# Building a minibinder around a helix-end leucine of an SGNH/GDSL hydrolase

A leucine near the end of a target helix stood out at this site, ringed by four side chains of the starting binder. The target was an SGNH/GDSL hydrolase family protein from the Telluria group, and the binder had 64 residues. Every structure and binding outcome here was computed, and none was measured.

Target sequence: MIPYYADNKFELHALPELQQDLKIAFIGNSLTLHAPSAEIGWPHNHGMAASQTGNDYAHQLLQLLRLTPAQAYVRNFYPFESDTAIAASHMQSLQDVLARRPPLIVIQLGDNIGTQEQLNSFAHNLQLLVHAACAASPNVFCVSTWWQSPPKDYVIEKVCEIYGAHYVHIGDLFGSPDNLDRVQPTYAHGGVEAHPKDWGMAQIAERLFRAILGRLLGMTPTGA

Starting binder: MTAEEFVRSLSPEQRERIIEFVRRNIRELFGDIFADWTDEELEQNVIAYLEGREPEIDELVELA

This is the structural model for those sequences.
Amino acid sequence: MIPYYADNKFELHALPELQQDLKIAFIGNSLTLHAPSAEIGWPHNHGMAASQTGNDYAHQLLQLLRLTPAQAYVRNFYPFESDTAIAASHMQSLQDVLARRPPLIVIQLGDNIGTQEQLNSFAHNLQLLVHAACAASPNVFCVSTWWQSPPKDYVIEKVCEIYGAHYVHIGDLFGSPDNLDRVQPTYAHGGVEAHPKDWGMAQIAERLFRAILGRLLGMTPTGA
Amino acid sequence: MTAEEFVRSLSPEQRERIIEFVRRNIRELFGDIFADWTDEELEQNVIAYLEGREPEIDELVELA
């Protein structure tokens, strides 16, 4: 069964707009970018479930870094999480982005893994991605799962250790009352509603920003 | 000691050495990101980063 993300609209919108001065690439799942979908009541084209584009974690991080969207690449890479058959083509689709050698790469994947076989596929595919990212950029950050999962987070953290990327934990933010907006639910679809809202997105951006600040002080990658 | 106490305790020469270290890391790792940040802005973000990270303050004391 093809997931509701399989429409591939996310693959088209980023590439022709890139400038020579690429500063940061965001490669993630629905938290990073999700196209509009009537089936789940999501009307936006940004990180789910921020209220507006400027409030998703990628754009909040851009603001903290004094960067503009024209200096960023934002990509939904959802099928890569669990499907080894598409690994080579998905890696090939990043060739131009990686060739620009952006100083920063953020990888935010792992949440949609449901089985041990999918976790093994994720471990394989994530190694390909993080290896290539670390060859292209001195500052690669991998975000933990949002729906906190120690087995998935172990894979992410271990891959970071192997290749010299920086692990950023965010799973303790899930379920916070400030994130879930207990006063008034926004989305009827429970899967959409469980995504970070503006506060959770701000916390993710803040943690990434703090990890970047650590690099200014010469802090080493996870496990180093 | 707290991050604020650490920064407040720095002589002008010590502060300059830490800022020079930060700017070298910026040039080596970030291209022109942060290049237009003032020394004060960099210092404020170092303080923000160091909140709750007392062991890393010890590394900066040695640098200074």

That leucine, target Leu216, met binder Val22, Asn25, Ile26, Phe30 and Phe34, with Asn25 also hydrogen-bonding to its backbone. It shared a greasy surface with target Phe209, Ile212, Leu213 and Leu217, bordered by Lys23, Arg66 and Arg210. Below, Lys23 and residues numbered 64 or higher are the target's, and the rest are the binder's. Each trial altered the parent, meaning the best design up to then.

## Trial 1: E41P/N45W/Y49H/L60M

Once E41P/N45W/Y49H/L60M was introduced, the predicted interaction weakened greatly. Pro41 gave up the salt bridge to target Arg66. The binder shifted, with Trp45 leaving Phe209 and Leu213 for the helix end, and His49 losing the tyrosine's broad contact from Arg210 to Met219. Met60 only grazed Leu213. New contacts near Pro221 apparently did not compensate.

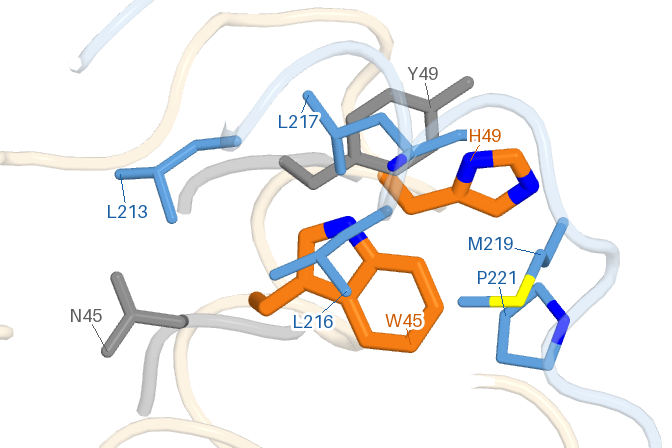
Y49H and N45W near target Leu213, Leu217 and Pro221, with the old binder laid onto the new pose, old side chains gray, new ones orange and target residues blue. Each close-up shows one of several predicted models, with close polar atoms joined by dashes; some don't hold up in repeat predictions, and the text doesn't count them.

## Trial 2: N25Y/F34Q/A48Y

The predicted verdict on N25Y/F34Q/A48Y was strongly detrimental. No reliable pose emerged, so the new contacts were unknown. Plausible costs were removing the helix 2 amide that bonded to Leu216 and putting polar glutamine where loop residue Phe34 had covered Leu65, Ile212 and Leu216.

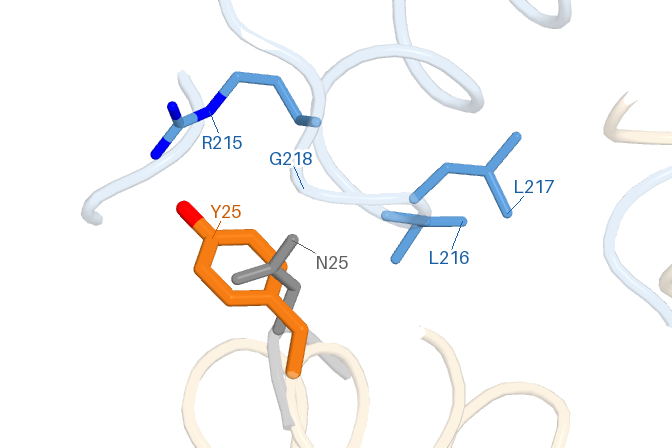
N25Y beside target Arg215, Leu216 and Leu217.

## Trial 3: F30W/I33V/E41Q

With F30W/I33V/E41Q, the binder was expected to grip far more loosely than the parent. Trp30 kept all the phenylalanine's partners and added target Phe141, but the shorter Val33 lost Leu67, and neutral Gln41 touched Arg66 without a salt bridge. These modest changes did not fully explain so large a drop.

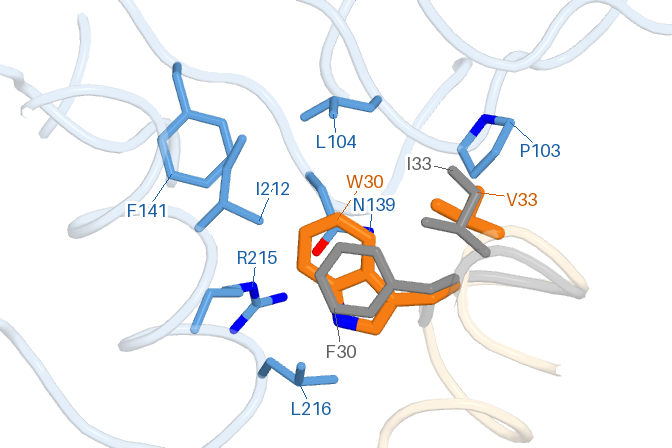
F30W and I33V among target Pro103, Leu104, Phe141 and Leu216.

## Trial 4: V22R/Y49W/E51L

Against the parent, V22R/Y49W/E51L likely lost on predicted binding by a wide margin. The pose moved, Trp49 sat toward Met219 and Pro221, and positions 49 and 51 both lost their backbone bonds to Arg210. Arg22 bonded to the Leu216 backbone, but Asn25 no longer did.

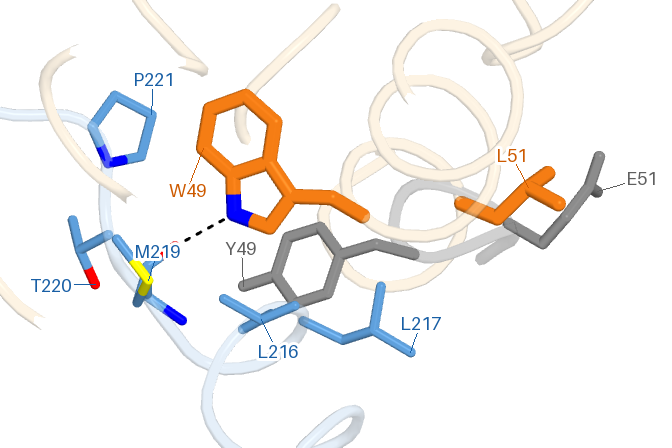
Y49W and E51L with target Leu217, Met219 and Pro221, the old binder laid onto the new pose.

## Trial 5: N25W/E41Y/Y49V

N25W/E41Y/Y49V weakened the modelled interaction sharply. Trp25 lay against Leu216 and Met219 without the backbone hydrogen bond, and the small Val49 reached only Leu213 and Leu217. Tyr41 traded its salt bridge for hydrogen bonds to Leu64 and Arg66. Phe21 and Val22 also lost contact, suggesting that helix 2 sat less well.

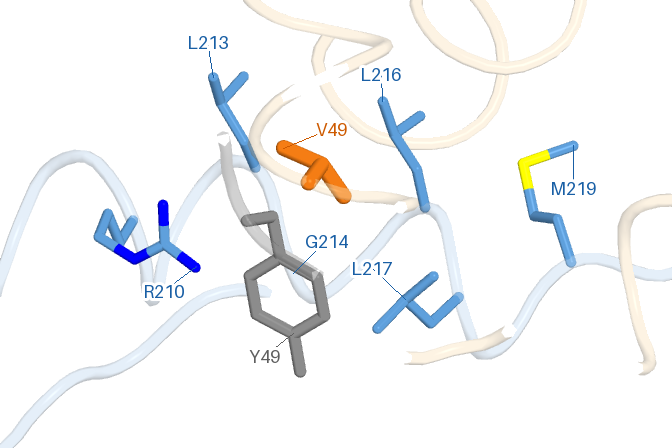
Y49V facing target Leu213, Gly214, Leu217 and Met219.

## Trial 6: L29V/F30L/E41K/Y49F

L29V/F30L/E41K/Y49F was computed to be highly detrimental, and the binder could not be placed with confidence. Lys41 put a positive charge where glutamate had paired with target Arg66, while Leu30 offered less surface to the patch between Leu104 and Leu216. Either could have contributed.

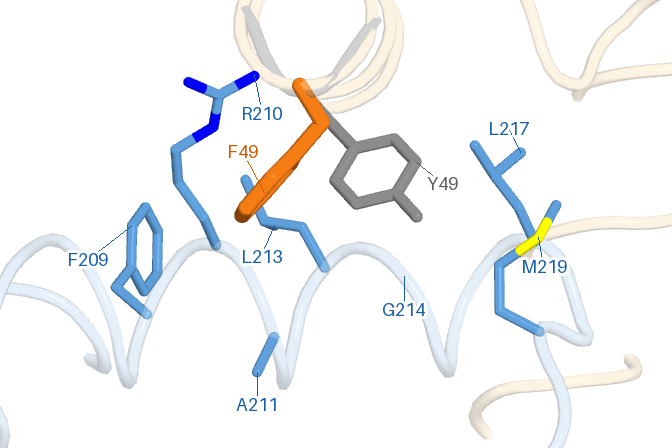
Y49F near target Arg210, Leu213 and Leu217, with the variant laid onto the parent's pose.

## Trial 7: N25L/N45F/L50F/E51A

After N25L/N45F/L50F/E51A, the predicted grip was much looser than the parent's. The models gave no dependable pose. Leucine cannot supply the side-chain hydrogen bond that Asn25 made to Leu216, and two new rings on helix 3 may have crowded the surface around Leu213 and Leu217.

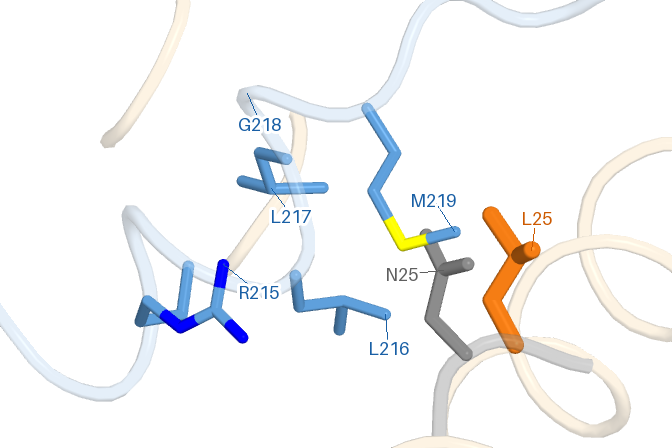
N25L next to target Arg215, Leu216 and Gly218.

## Trial 8: D32G/E41D/E51Q

D32G/E41D/E51Q likely tied with the parent on predicted binding and was not adopted. Asp41 preserved the salt bridge to Arg66 despite its shorter reach. Gly32 surrendered the one to Lys23, though the Gly31 backbone picked up that lysine, and Gln51 let go of Arg210. The original contacts at 32 and 51 therefore looked replaceable.

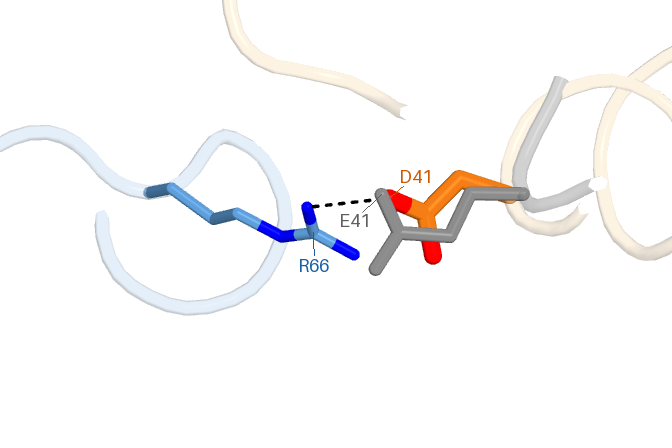
E41D opposite target Arg66.

## Trial 9: N25L/L42K/E51K/E59R

Once N25L/L42K/E51K/E59R was made, the computed interaction became far weaker, with no trustworthy pose. Besides removing the Asn25 amide, it added three positive charges facing a site already bordered by them. Lys51 replaced a residue bonded to target Arg210, so repulsion was a reasonable suspect.

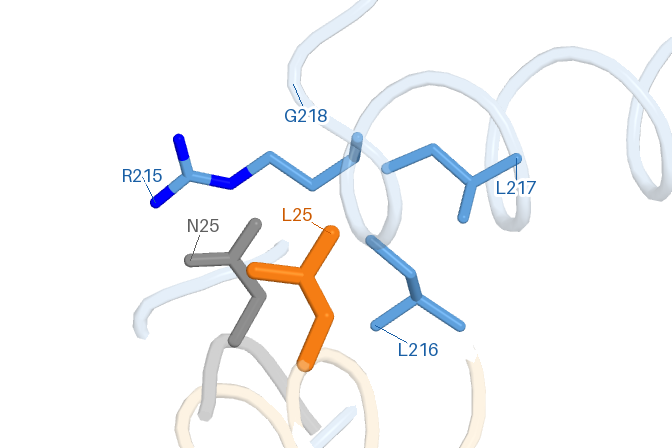
N25L near target Leu216, Leu217 and Gly218.

## Trial 10: E41L/L50N/E51Q

The prediction for E41L/L50N/E51Q was detrimental. Leu41 rested against Arg66 but could not pair with its charge, Asn50 only brushed Arg210, and Val22 and Ile33 each lost a leucine contact. Since E51Q had been tolerated in trial 8, suspicion fell more on the other two substitutions.

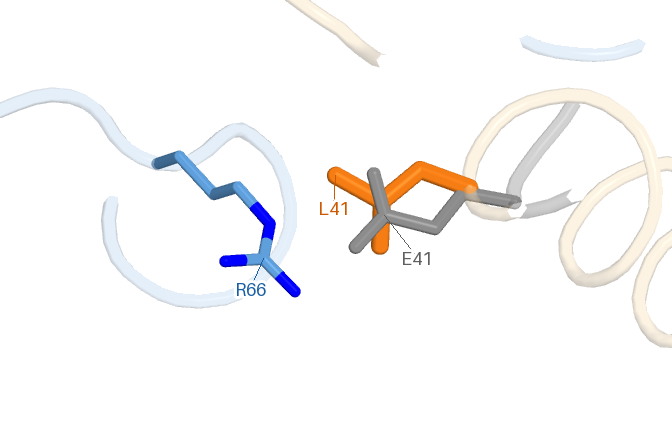
E41L beside target Arg66.

## Trial 11: N25L/F34W/E41A

N25L/F34W/E41A was expected to hold the target much more loosely than the parent did. Its placement was uncertain. The side chains bonding to Leu216 and Arg66 were both gone, and tryptophan may have been too bulky for the space Phe34 filled beside Leu65 and Ile212.

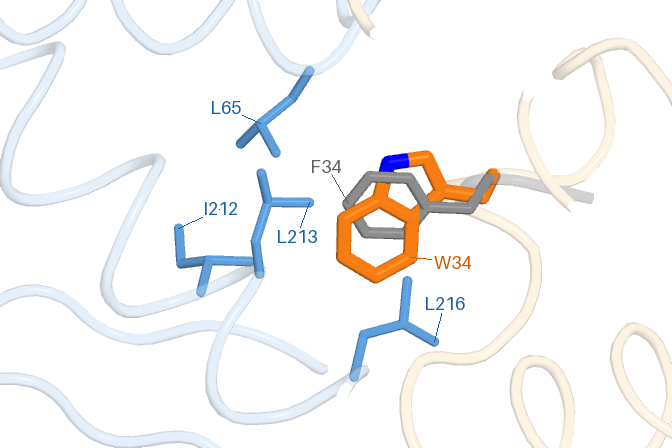
F34W among target Leu65, Ile212, Leu213 and Leu216.

## Trial 12: I33R/E41K/L42E

Against the parent, I33R/E41K/L42E likely lost heavily on predicted binding, and no convincing pose was found. Ile33 had nestled against target Lys23, Leu67 and Pro103. Arginine there and lysine at 41 could both have met like charges, while Glu42 placed an acid near greasy Leu216.

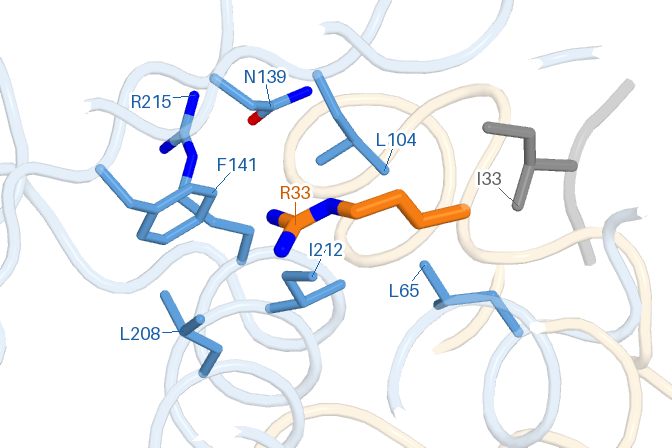
I33R near target Leu65, Leu104 and Ile212, with the variant laid onto the parent's pose.

## Trial 13: F21Y/V22I/L29N/N45L

With F21Y/V22I/L29N/N45L, the predicted interaction strengthened, and this variant became the parent. On helix 2, Tyr21 extended to Gly218, Ile22 spanned both Leu216 and Leu217, and Asn29 added Pro138 while keeping the backbone bond to Asn139. Leu45 gave Phe209 and Leu213 a nonpolar partner in place of an amide.

Asn25 also gained a bond to the Arg215 backbone, and Gly31 took over Lys23 from Asp32. Better coverage of the greasy helix was a plausible cause, but no single substitution could be credited.

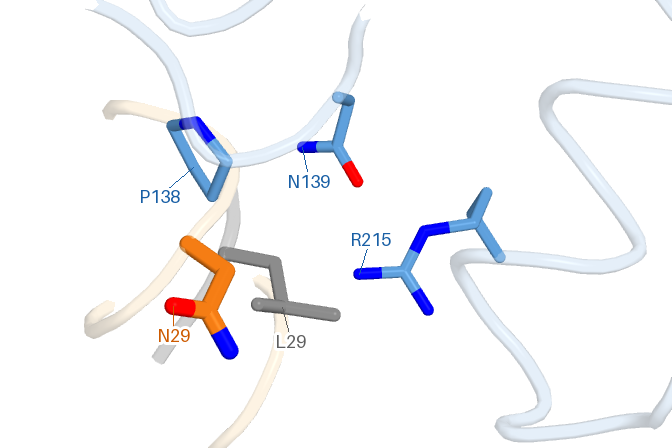
L29N near target Pro138, Asn139 and Arg215.

## Trial 14: F6L/I26T/A48I

F6L/I26T/A48I was predicted to be beneficial, and all three substitutions were carried forward. Ile48 kept alanine's backbone bond to Arg210 and added side-chain contact with Phe209 and Leu213, which Phe34 left along with Ile212. Thr26 largely withdrew from Leu216, and position 6 stayed outside the interface. Ile48 offered the most direct explanation, although it was not tested alone.

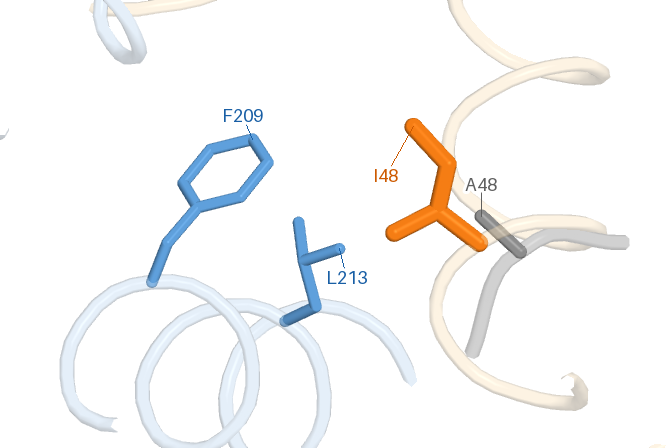
A48I against target Phe209 and Leu213.

## Trial 15: G31A/I33N/E41Y/E59L

After G31A/I33N/E41Y/E59L, the modelled grip was far looser than the new parent's. Ala31 lost the backbone bond to Lys23. Asn33 bonded to that lysine but abandoned Leu67 and Leu104, and Tyr41 again forfeited the salt bridge. Leu59 stayed on Met219, while Ile22 and Phe34 came off Leu216. The new polar contacts seemed a poor exchange.

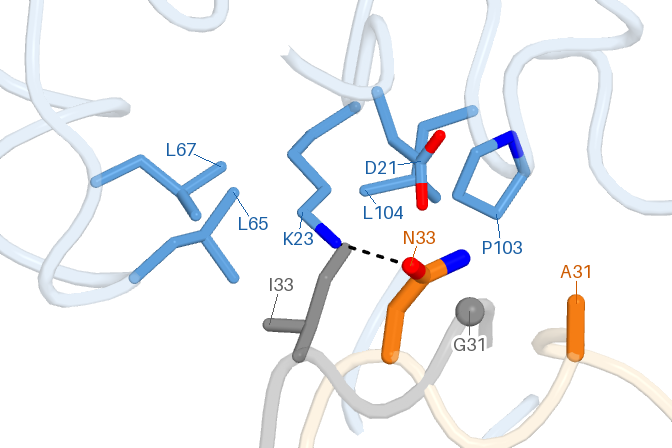
I33N and G31A near target Lys23, Leu67, Pro103 and Leu104.

## Trial 16: F30E/L45R/Y49W/L60V

F30E/L45R/Y49W/L60V likely fell far behind the parent in predicted binding, and it lacked a credible pose. Charges replaced two hydrophobic residues, Phe30 by Leu104 and Leu216 and Leu45 by Phe209 and Leu213. Burying either charge would probably have been costly.

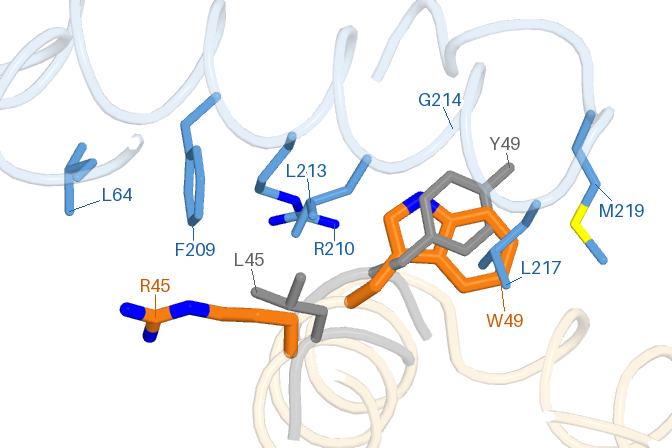
Y49W and L45R facing target Phe209, Arg210, Leu213 and Leu217.

## Trial 17: Y21I/N29G/G31M/L45W

Y21I/N29G/G31M/L45W greatly weakened the computed interaction. Trp45 reached further, adding Ile212, Leu216 and a bond to the Phe209 backbone, but Ile48 lost Leu213, perhaps through crowding. Ile21 left Leu217 and Gly218, Gly29 lost Pro138, and Met31 exchanged the Lys23 bond for contact with Pro103. Asn25 also lost its bond to Arg215.

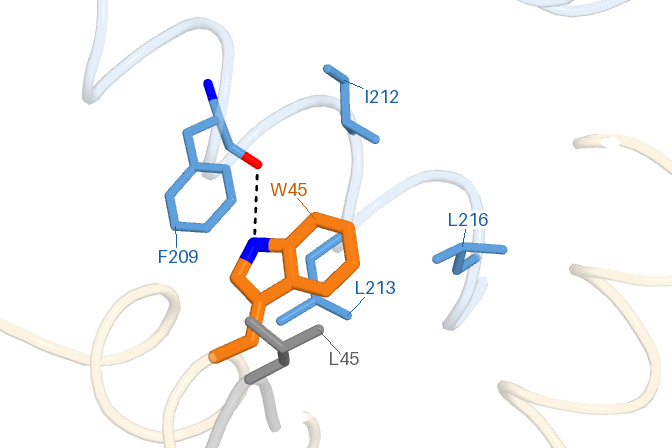
L45W against target Phe209, Ile212, Leu213 and Leu216.

## Trial 18: N25H/Y49F/E59Q

The predicted verdict on N25H/Y49F/E59Q was detrimental. Phe49 and Gln59 kept their predecessors' partners, whereas His25 bonded to the Leu216 backbone but no longer to that of Arg215. This missing bond was the clearest difference, though the loss of the tyrosine hydroxyl or the charge at 59 could also have mattered.

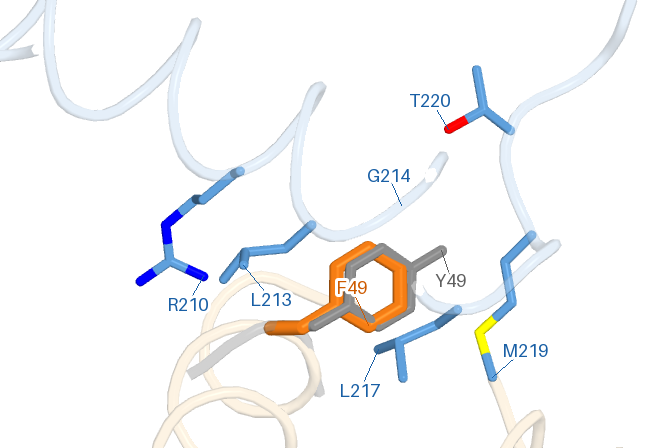
Y49F over target Leu213, Gly214, Leu217 and Met219.

## The resulting design

The best design was that of trial 14, carrying F6L/F21Y/V22I/I26T/L29N/N45L/A48I. Its predicted binding was far better than that of the starting binder, and its interface was modelled with confidence.

Final binder: MTAEELVRSLSPEQRERIIEYIRRNTRENFGDIFADWTDEELEQLVIIYLEGREPEIDELVELA

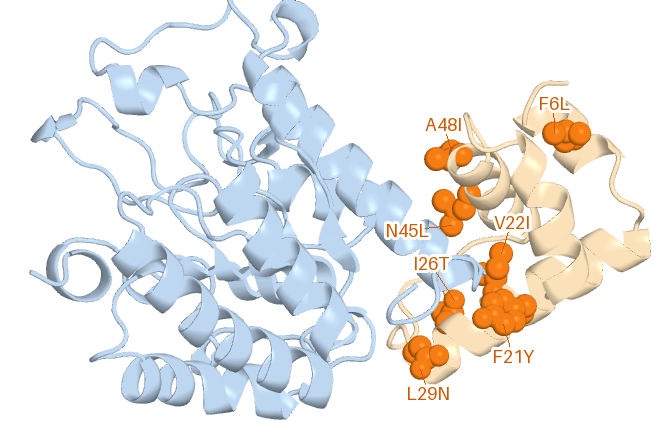
The whole final complex, with the target pale blue, the binder pale orange and side chains that differ from the start as orange spheres.

## What this target wants

The predictions favored covering the target's helix from Phe209 to Leu217 with well-fitted hydrophobic side chains. Medium aliphatics served at binder positions 22, 45 and 48, with tyrosines at 21 and 49 toward the helix end. In the binder's loop, Phe30, Ile33, Phe34 and Trp37 extended that cover toward Leu65, Leu67 and Leu104.

The favored polar features were Asn25, bonding to the Arg215 and Leu216 backbone, and an acid at 41 opposite Arg66. Asn29 and Gly31 added backbone bonds to Asn139 and Lys23, while the acids at 32 and 51 appeared less important.

Every variant that replaced Asn25 or Tyr49, removed the acid at 41, or introduced a tryptophan was predicted to bind worse. The models also disfavored variants with charges on the greasy face or new positive residues near the basic rim. Because substitutions always came in groups, these preferences were inferred from recurring patterns and remain unproven for any single position.